Side-chain edits at a nanobody interface with a Gracilibacillus membrane protein

The surface covered by the binder was a largely helical face of an integral membrane protein from Gracilibacillus, possibly a single domain of it. It combined a basic patch, a run of glutamates and exposed hydrophobic side chains. All structures and binding changes were computed from modelled interfaces, and none was measured.

Target sequence: MQINQFIKQNREDWERLETLITQLQKKKSYAVIEEFQHTYQKVARQLSYSQTYFPNDNVTNYLNEIVAKAHNVLYQSQQSSWKQAYHSFQLNL

Starting nanobody sequence: DVQLQASGGGSVQAGGSLRLSCVASQNLFNALTEGWYRQVPGSQRERVALILSRVTFYAGSVEGRFTISRDNAKNSIYLQMNNLKPEDSAVYYCRAFSDNIYWGQGTQVTVSS

Modelled complex:
């Protein structure tokens, strides 16, 4: 697939991930977290494709950076849930 | 908070040119994306031009006529619009993404035949 076609087919997912990163920093809900995980996995596959076929292109640079931002947001969300579960477990003991 | 201030809109005849400007209140040197979108009343905003980590992309309807650029020293992005057509009439919004999405307030472009 040529790079212009790749970008055209996938840029909606990239903008959606930008939106979800922003939403998740402000307010967490199950619906947002589920859509975030789905979109993140989709864009991560697109990054893998881009690394293979366009390794030196700035689009791959962009995808690396947005996937890294999404990973950090997701990790922080999971870390909070883990800490909340651990705290609740200690209080019940 | 980052605020984006859009300007440069106006009325021109078909075939004319306009240059839109979008100035950020704070540094955007860490922005991943910058872009221009446009909206006609009753329709969704459409992407017109994007910068994705130095790579530029255009809607097919404006390719070859519009040029997006960034001036990091002035904390600004621009849209040079040449050979304007009546169908280019819309409110134009700038957008940036870094830690959040930031939108400009919009600037009206009206192209008469």

Numbering is sequential along each chain and follows no antibody scheme. At the start, the binder's CDR1 lay against target Y62 and its neighbours, CDR2 reached target I7, W14 and N58, and CDR3 followed the target helix from E15 to Q25. Each candidate was made from the best design so far and compared with it.

1. The first candidate combined V55Y in CDR2 with S98L and I101E in CDR3. V55 had rested on target N58, S98 had grazed target K69, and I101 had contacted target T19 and T22. Once these edits were adopted, the binder was predicted to bind much more tightly, and all were carried forward. Y55 lay against target I7, D57 and V59 and hydrogen-bonded to that aspartate. E101 added a hydrogen bond to target T19, while L98 stayed peripheral. The added packing and polar bonds plausibly helped, although no edit was isolated.

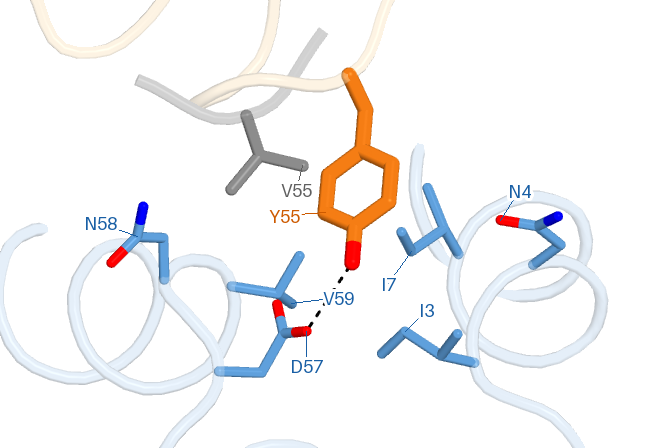
V55Y beside target I7, D57, N58 and V59, with the old side chain gray, the new one orange and target residues blue. Each close-up shows one of several predicted models, with close polar atoms joined by dashes; the text follows the consensus of the predictions, so the two can differ.

2. L32W enlarged a CDR1 leucine that sat against target Y62, E65 and K69, while Y55I replaced the tyrosine bonded to target D57. Against the best design so far, the pair likely lost on binding by a wide margin and was dropped. No reliable binding geometry emerged. Tryptophan may have crowded the leucine's site, and isoleucine has no hydroxyl to offer.

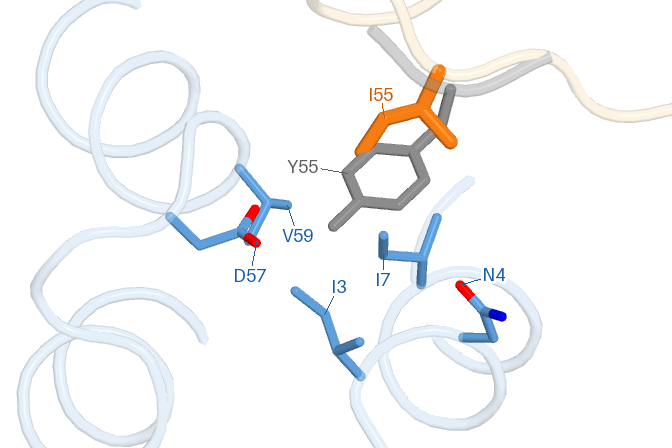
Y55I beside target I3, I7, D57 and V59.

3. R95K exchanged the CDR3 arginine that formed a salt bridge with target E18. The edit greatly weakened predicted binding and was not kept. K95 paired with both E15 and E18 of the target, so the contacts did not explain the loss. Arginine's broader, flat charged group may fit better here.

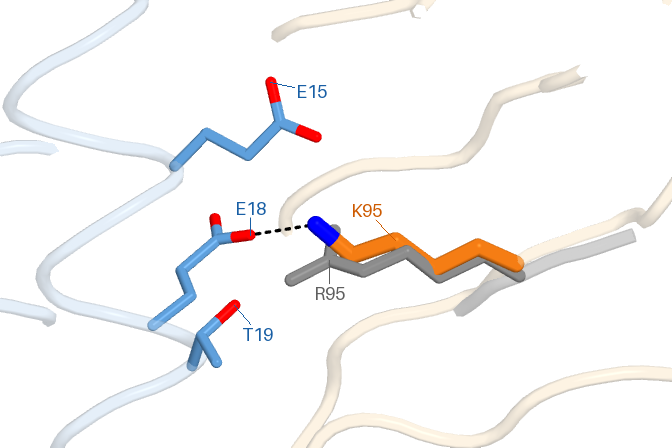
R95K beside target E15, E18 and T19.

4. This candidate carried T33I, F57K and F97N. T33 had hydrogen-bonded to target E18, F57 had covered target I7, K8 and R11, and F97 had lain on target E18 and I21. In the variant, the binder's modelled hold was far weaker, and it was set aside. Its placement was uncertain. Possible causes were the missing threonine hydroxyl, the missing rings and a lysine facing the basic patch.

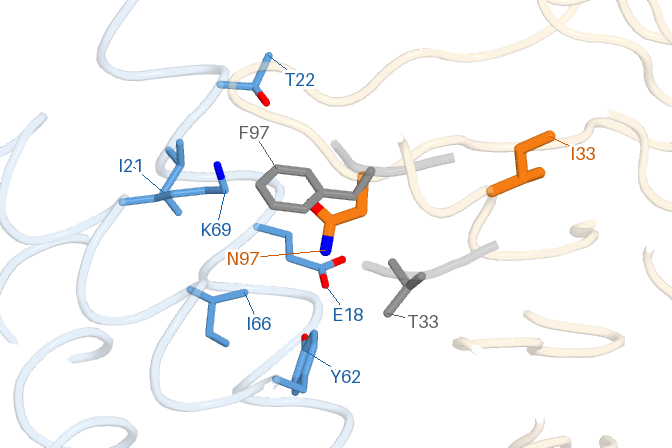
F97N and T33I, laid onto the earlier design's pose, near target E18, I21 and Y62.

5. L50W, S53V and Y55M all altered CDR2. L50 had only brushed target R11, S53 had hydrogen-bonded to the backbone of target N58, and Y55 had spanned target I7, D57 and V59. With these edits, the binder was expected to bind much more loosely, and none was retained. The model found no convincing complex. Added bulk at 50 and 53, or removal of the tyrosine, could have been responsible.

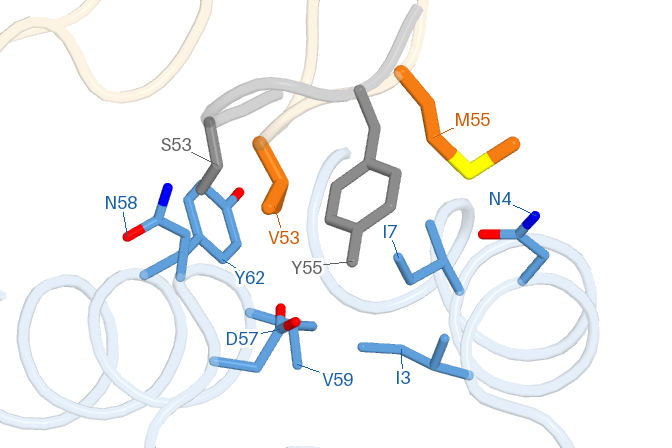
Y55M and S53V near target I7, D57, N58 and V59.

6. L32Y, Y55R and F97Y changed one contact in each CDR: L32 on target Y62, E65 and K69, Y55 around target D57, and F97 on target E18 and I21. The candidate likely fell far behind on binding and was discarded. The binder docked differently, with Y32 on target K8 and R11, Y97 on target N4, and R55 salt-bridged to target E18 and E65. The acidic surface may have drawn the arginine, but the new bridges apparently did not compensate for the original fit.

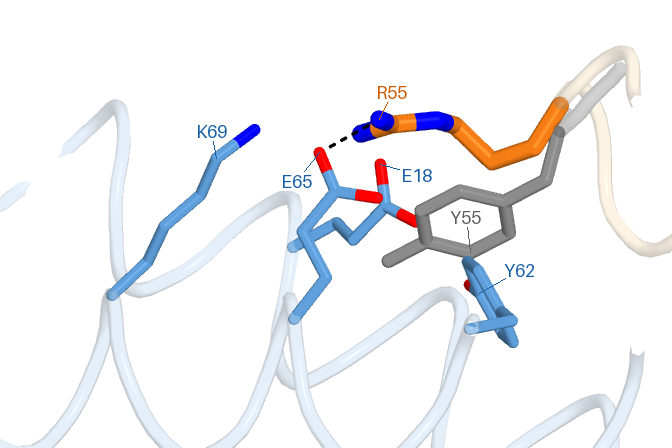
Y55R near target E18, Y62 and E65, with the old binder laid onto the new pose.

7. N100R replaced a CDR3 asparagine that touched target T22 and hydrogen-bonded to target Q25. The edit strengthened predicted binding and was carried forward. R100 kept only the T22 contact, but the binder's D99 now made a backbone hydrogen bond to Q25, and its F97 reached target I66. A small adjustment of the loop, or positive charge near an acidic helix, may have contributed.

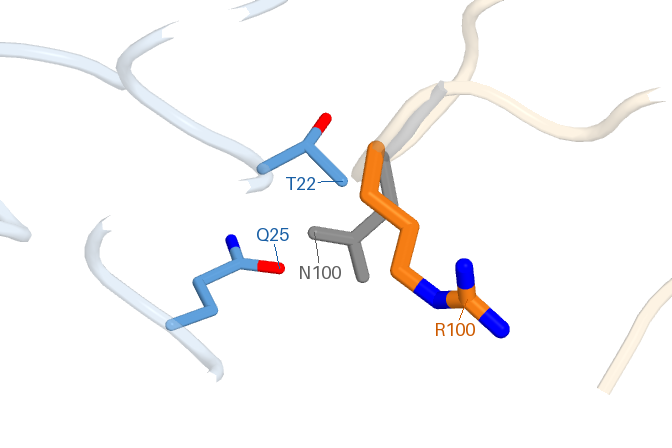
N100R beside target T22 and Q25.

8. L32P, F97L and R100N were introduced together. L32 had contacted target Y62, E65 and K69, F97 had contacted target E18, I21 and I66, and R100 had rested on target T22. The binder's computed hold was much weaker, and the candidate was dropped. No dependable pose was obtained. Besides undoing the preceding gain, the edits may have distorted CDR1 through proline and left a gap where the phenyl ring had been.

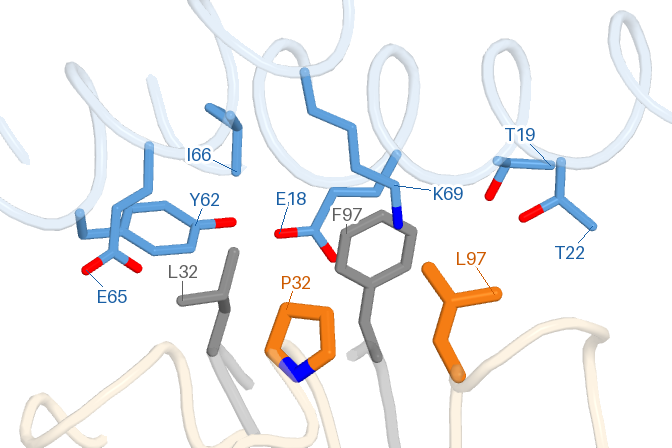
F97L and L32P near target E18, Y62, E65, I66 and K69.

9. L32E alone put a charge in place of the leucine lying on target Y62, E65 and K69. The variant was predicted to bind far more loosely and was not kept. It could not be placed with confidence. Glutamate probably gave up hydrophobic contact with the tyrosine ring and was repelled by E65, despite the nearby lysine.

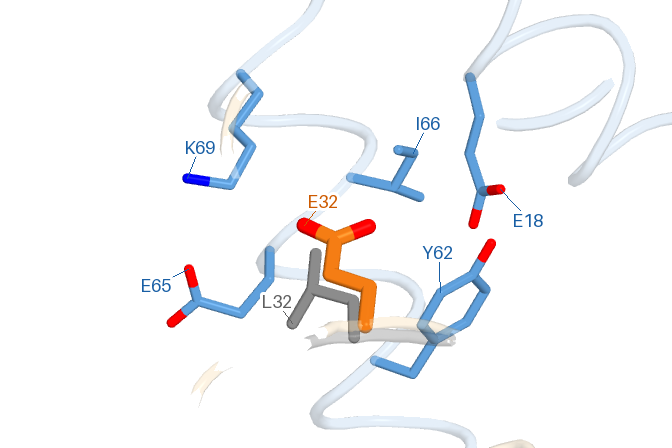
L32E, laid onto the earlier design's pose, near target Y62, E65 and K69.

10. F97L, D99R and R100E reworked CDR3. F97 had lain on target E18, I21 and I66, the D99 backbone had bonded to target Q25, and R100 had touched target T22. Against the best design so far, this set likely lost heavily on binding and was abandoned. No well-defined complex resulted, so the effect of the smaller side chain at 97 could not be separated from that of the charge reversals.

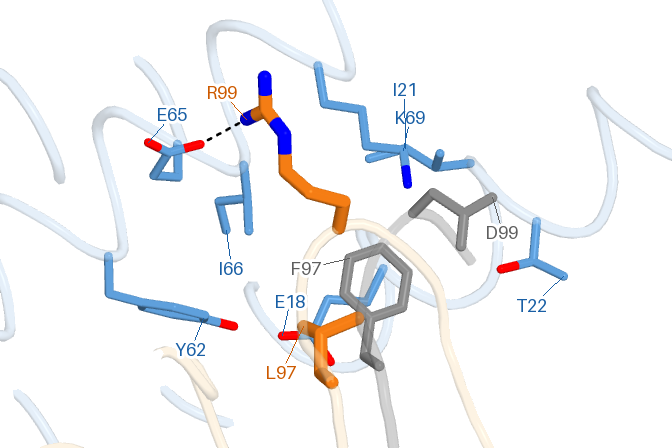
F97L and D99R near target E18, I21, T22 and I66.

11. L52V and S53A trimmed neighbouring CDR2 residues. L52 had sat against target W14 and Y62, and S53 had bonded to the backbone of target N58. The pair strengthened modelled binding and was retained. V52 kept both aromatic partners, A53 touched target N58 and V59, and the binder's R54 also met N58. Smaller side chains may have let the loop settle better, outweighing the lost hydrogen bond.

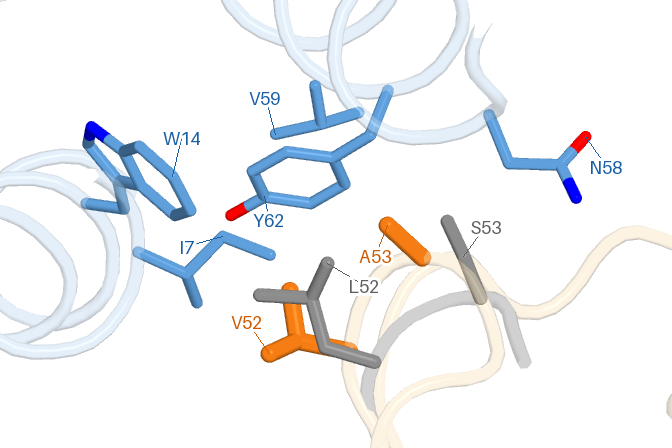
L52V and S53A near target W14, N58, V59 and Y62.

12. This candidate carried R54G, F57D and D99N. R54 had touched target N58, F57 had covered target I7, K8 and R11, and D99 had bonded to target Q25 through its backbone. The binder's predicted hold was stronger, and all three edits were kept. Binder D57 formed salt bridges with target K8 and R11, G54 made no lasting contact, and N99 preserved the backbone bond. Charge pairing with the basic patch was the most evident explanation, though it was not tested alone.

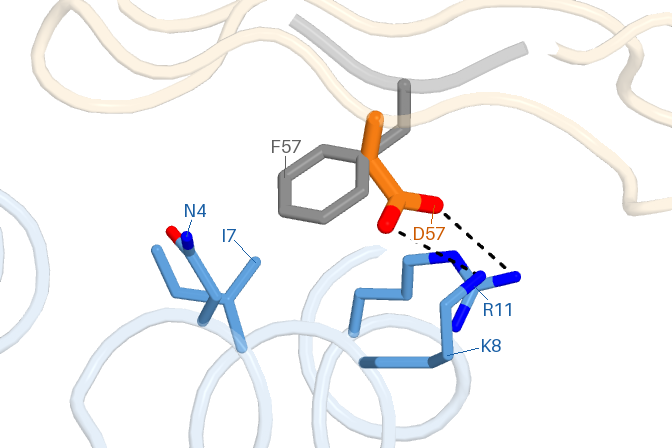
F57D beside target I7, K8 and R11.

13. Y55I, T56I and L98S were combined. Y55 had contacted target I3, I7 and D57, T56 had no stable partner, and L98 had skimmed target K69. With these edits, the binder was expected to bind more loosely, and they were dropped. I55 still met both target isoleucines but lost the hydrogen bond to target D57, a plausible cost. Positions 56 and 98 stayed marginal, and framework R47 lost its salt bridge to target E15.

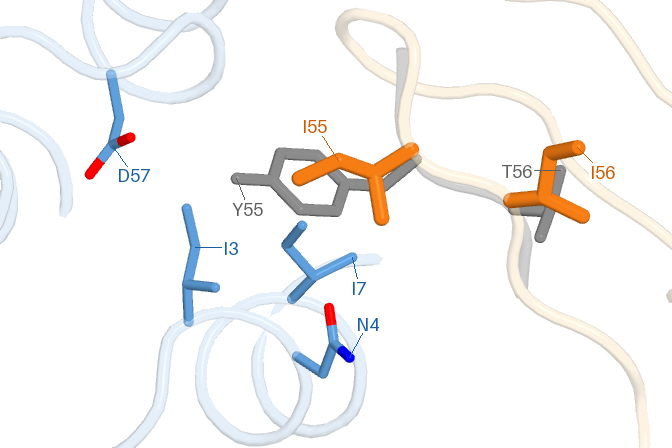
Y55I and T56I near target I3, I7 and D57.

14. Y55V, R100N and E101I restored three starting residues. Y55 had hydrogen-bonded to target D57, R100 had touched target T22, and E101 had hydrogen-bonded to target T19. The candidate likely lost on binding and was not adopted. V55 reached only target I7, and I101 kept its backbone bond to T22 but lost the bond to T19. N100 regained its bond to target Q25, which apparently did not offset these losses.

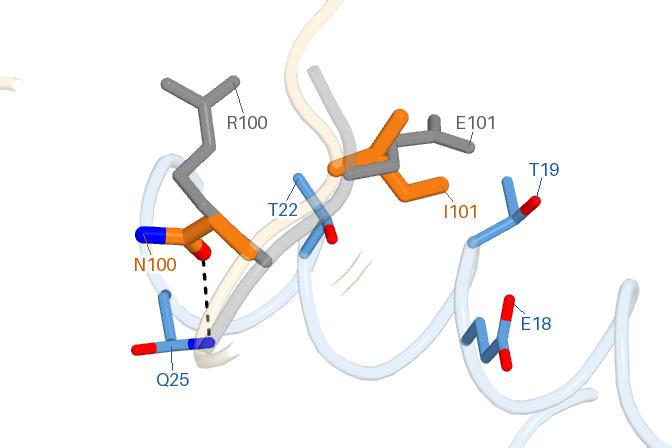
E101I and R100N near target E18, T19, T22 and Q25.

15. D57E lengthened the binder aspartate paired with target K8 and R11, and L98I altered the leucine at the edge of target K69. The edits weakened computed binding and were discarded. E57 kept a salt bridge only with R11, and I98 had no persistent contact. The binder shifted, its L32 leaving target E65 and K69 and its T33 bonding to target E15 instead of E18. The longer acid may have displaced it.

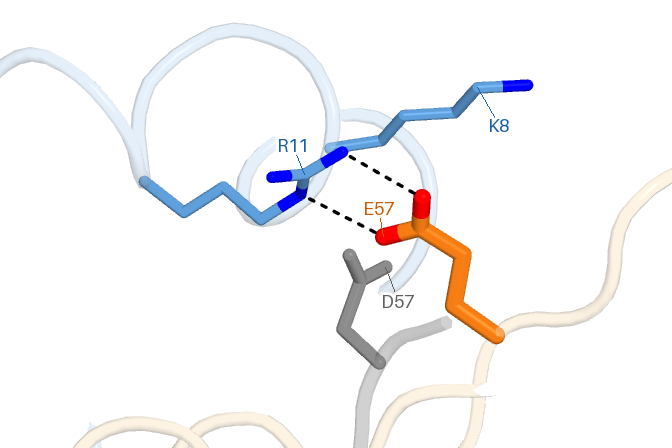
Binder D57E beside target K8 and R11.

16. Y55W and D57W replaced the tyrosine on target I3, I7 and D57 and the aspartate bridging target K8 and R11. The binder's predicted hold was far weaker, and neither edit was kept. W55 preserved the hydrogen bond and added contact with target N4, whereas W57 merely leaned on R11. Loss of the salt bridges probably mattered, and two bulky rings may have compounded it.

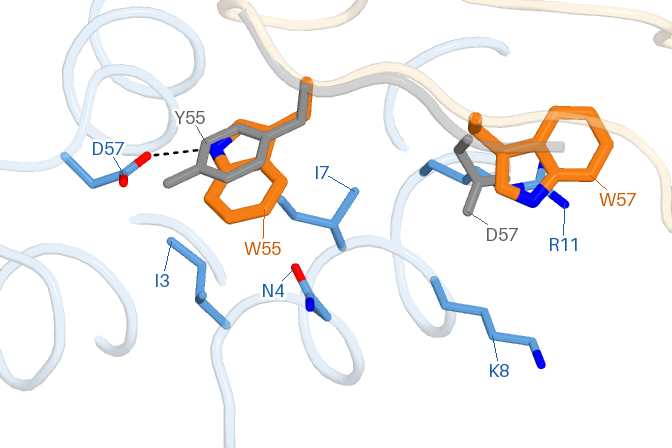
Binder Y55W and D57W near target I3, I7, K8, R11 and D57.

Candidate 12 was the best overall, with a confidently modelled interface and much stronger predicted binding than the start. It carried L52V, S53A, R54G, V55Y, F57D, S98L, D99N, N100R and I101E.

Final sequence: DVQLQASGGGSVQAGGSLRLSCVASQNLFNALTEGWYRQVPGSQRERVALIVAGYTDYAGSVEGRFTISRDNAKNSIYLQMNNLKPEDSAVYYCRAFLNREYWGQGTQVTVSS

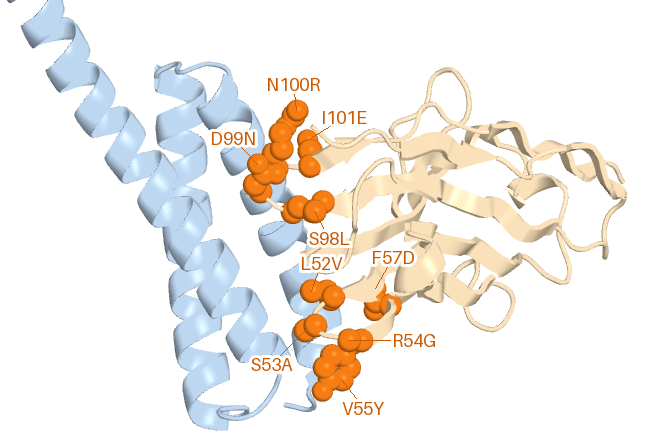
The final complex, with the target pale blue, the binder pale orange and side chains that differ from the start as orange spheres.

For this target, the predictions favored leucine at binder position 32 against target Y62, and arginine at 95 opposite target E18. They also favored arginine over asparagine at 100, beside target T22. Evidence from combined edits supported small side chains at 52 and 53, tyrosine at 55 to span target I3, I7 and D57, and a short acid at 57 for target K8 and R11. It likewise supported phenylalanine at 97 over target E18 and I21, and glutamate at 101 for target T19. Binder T33, Y37 and R47 supplied further polar contacts to target E15 and E18.

The predictions disfavored an acid at 32 and lysine at 95. Candidates that otherwise replaced L32, F97 or Y55, or put anything else in place of the binder's D57, also fared worse, although the accompanying edits may have shared the blame.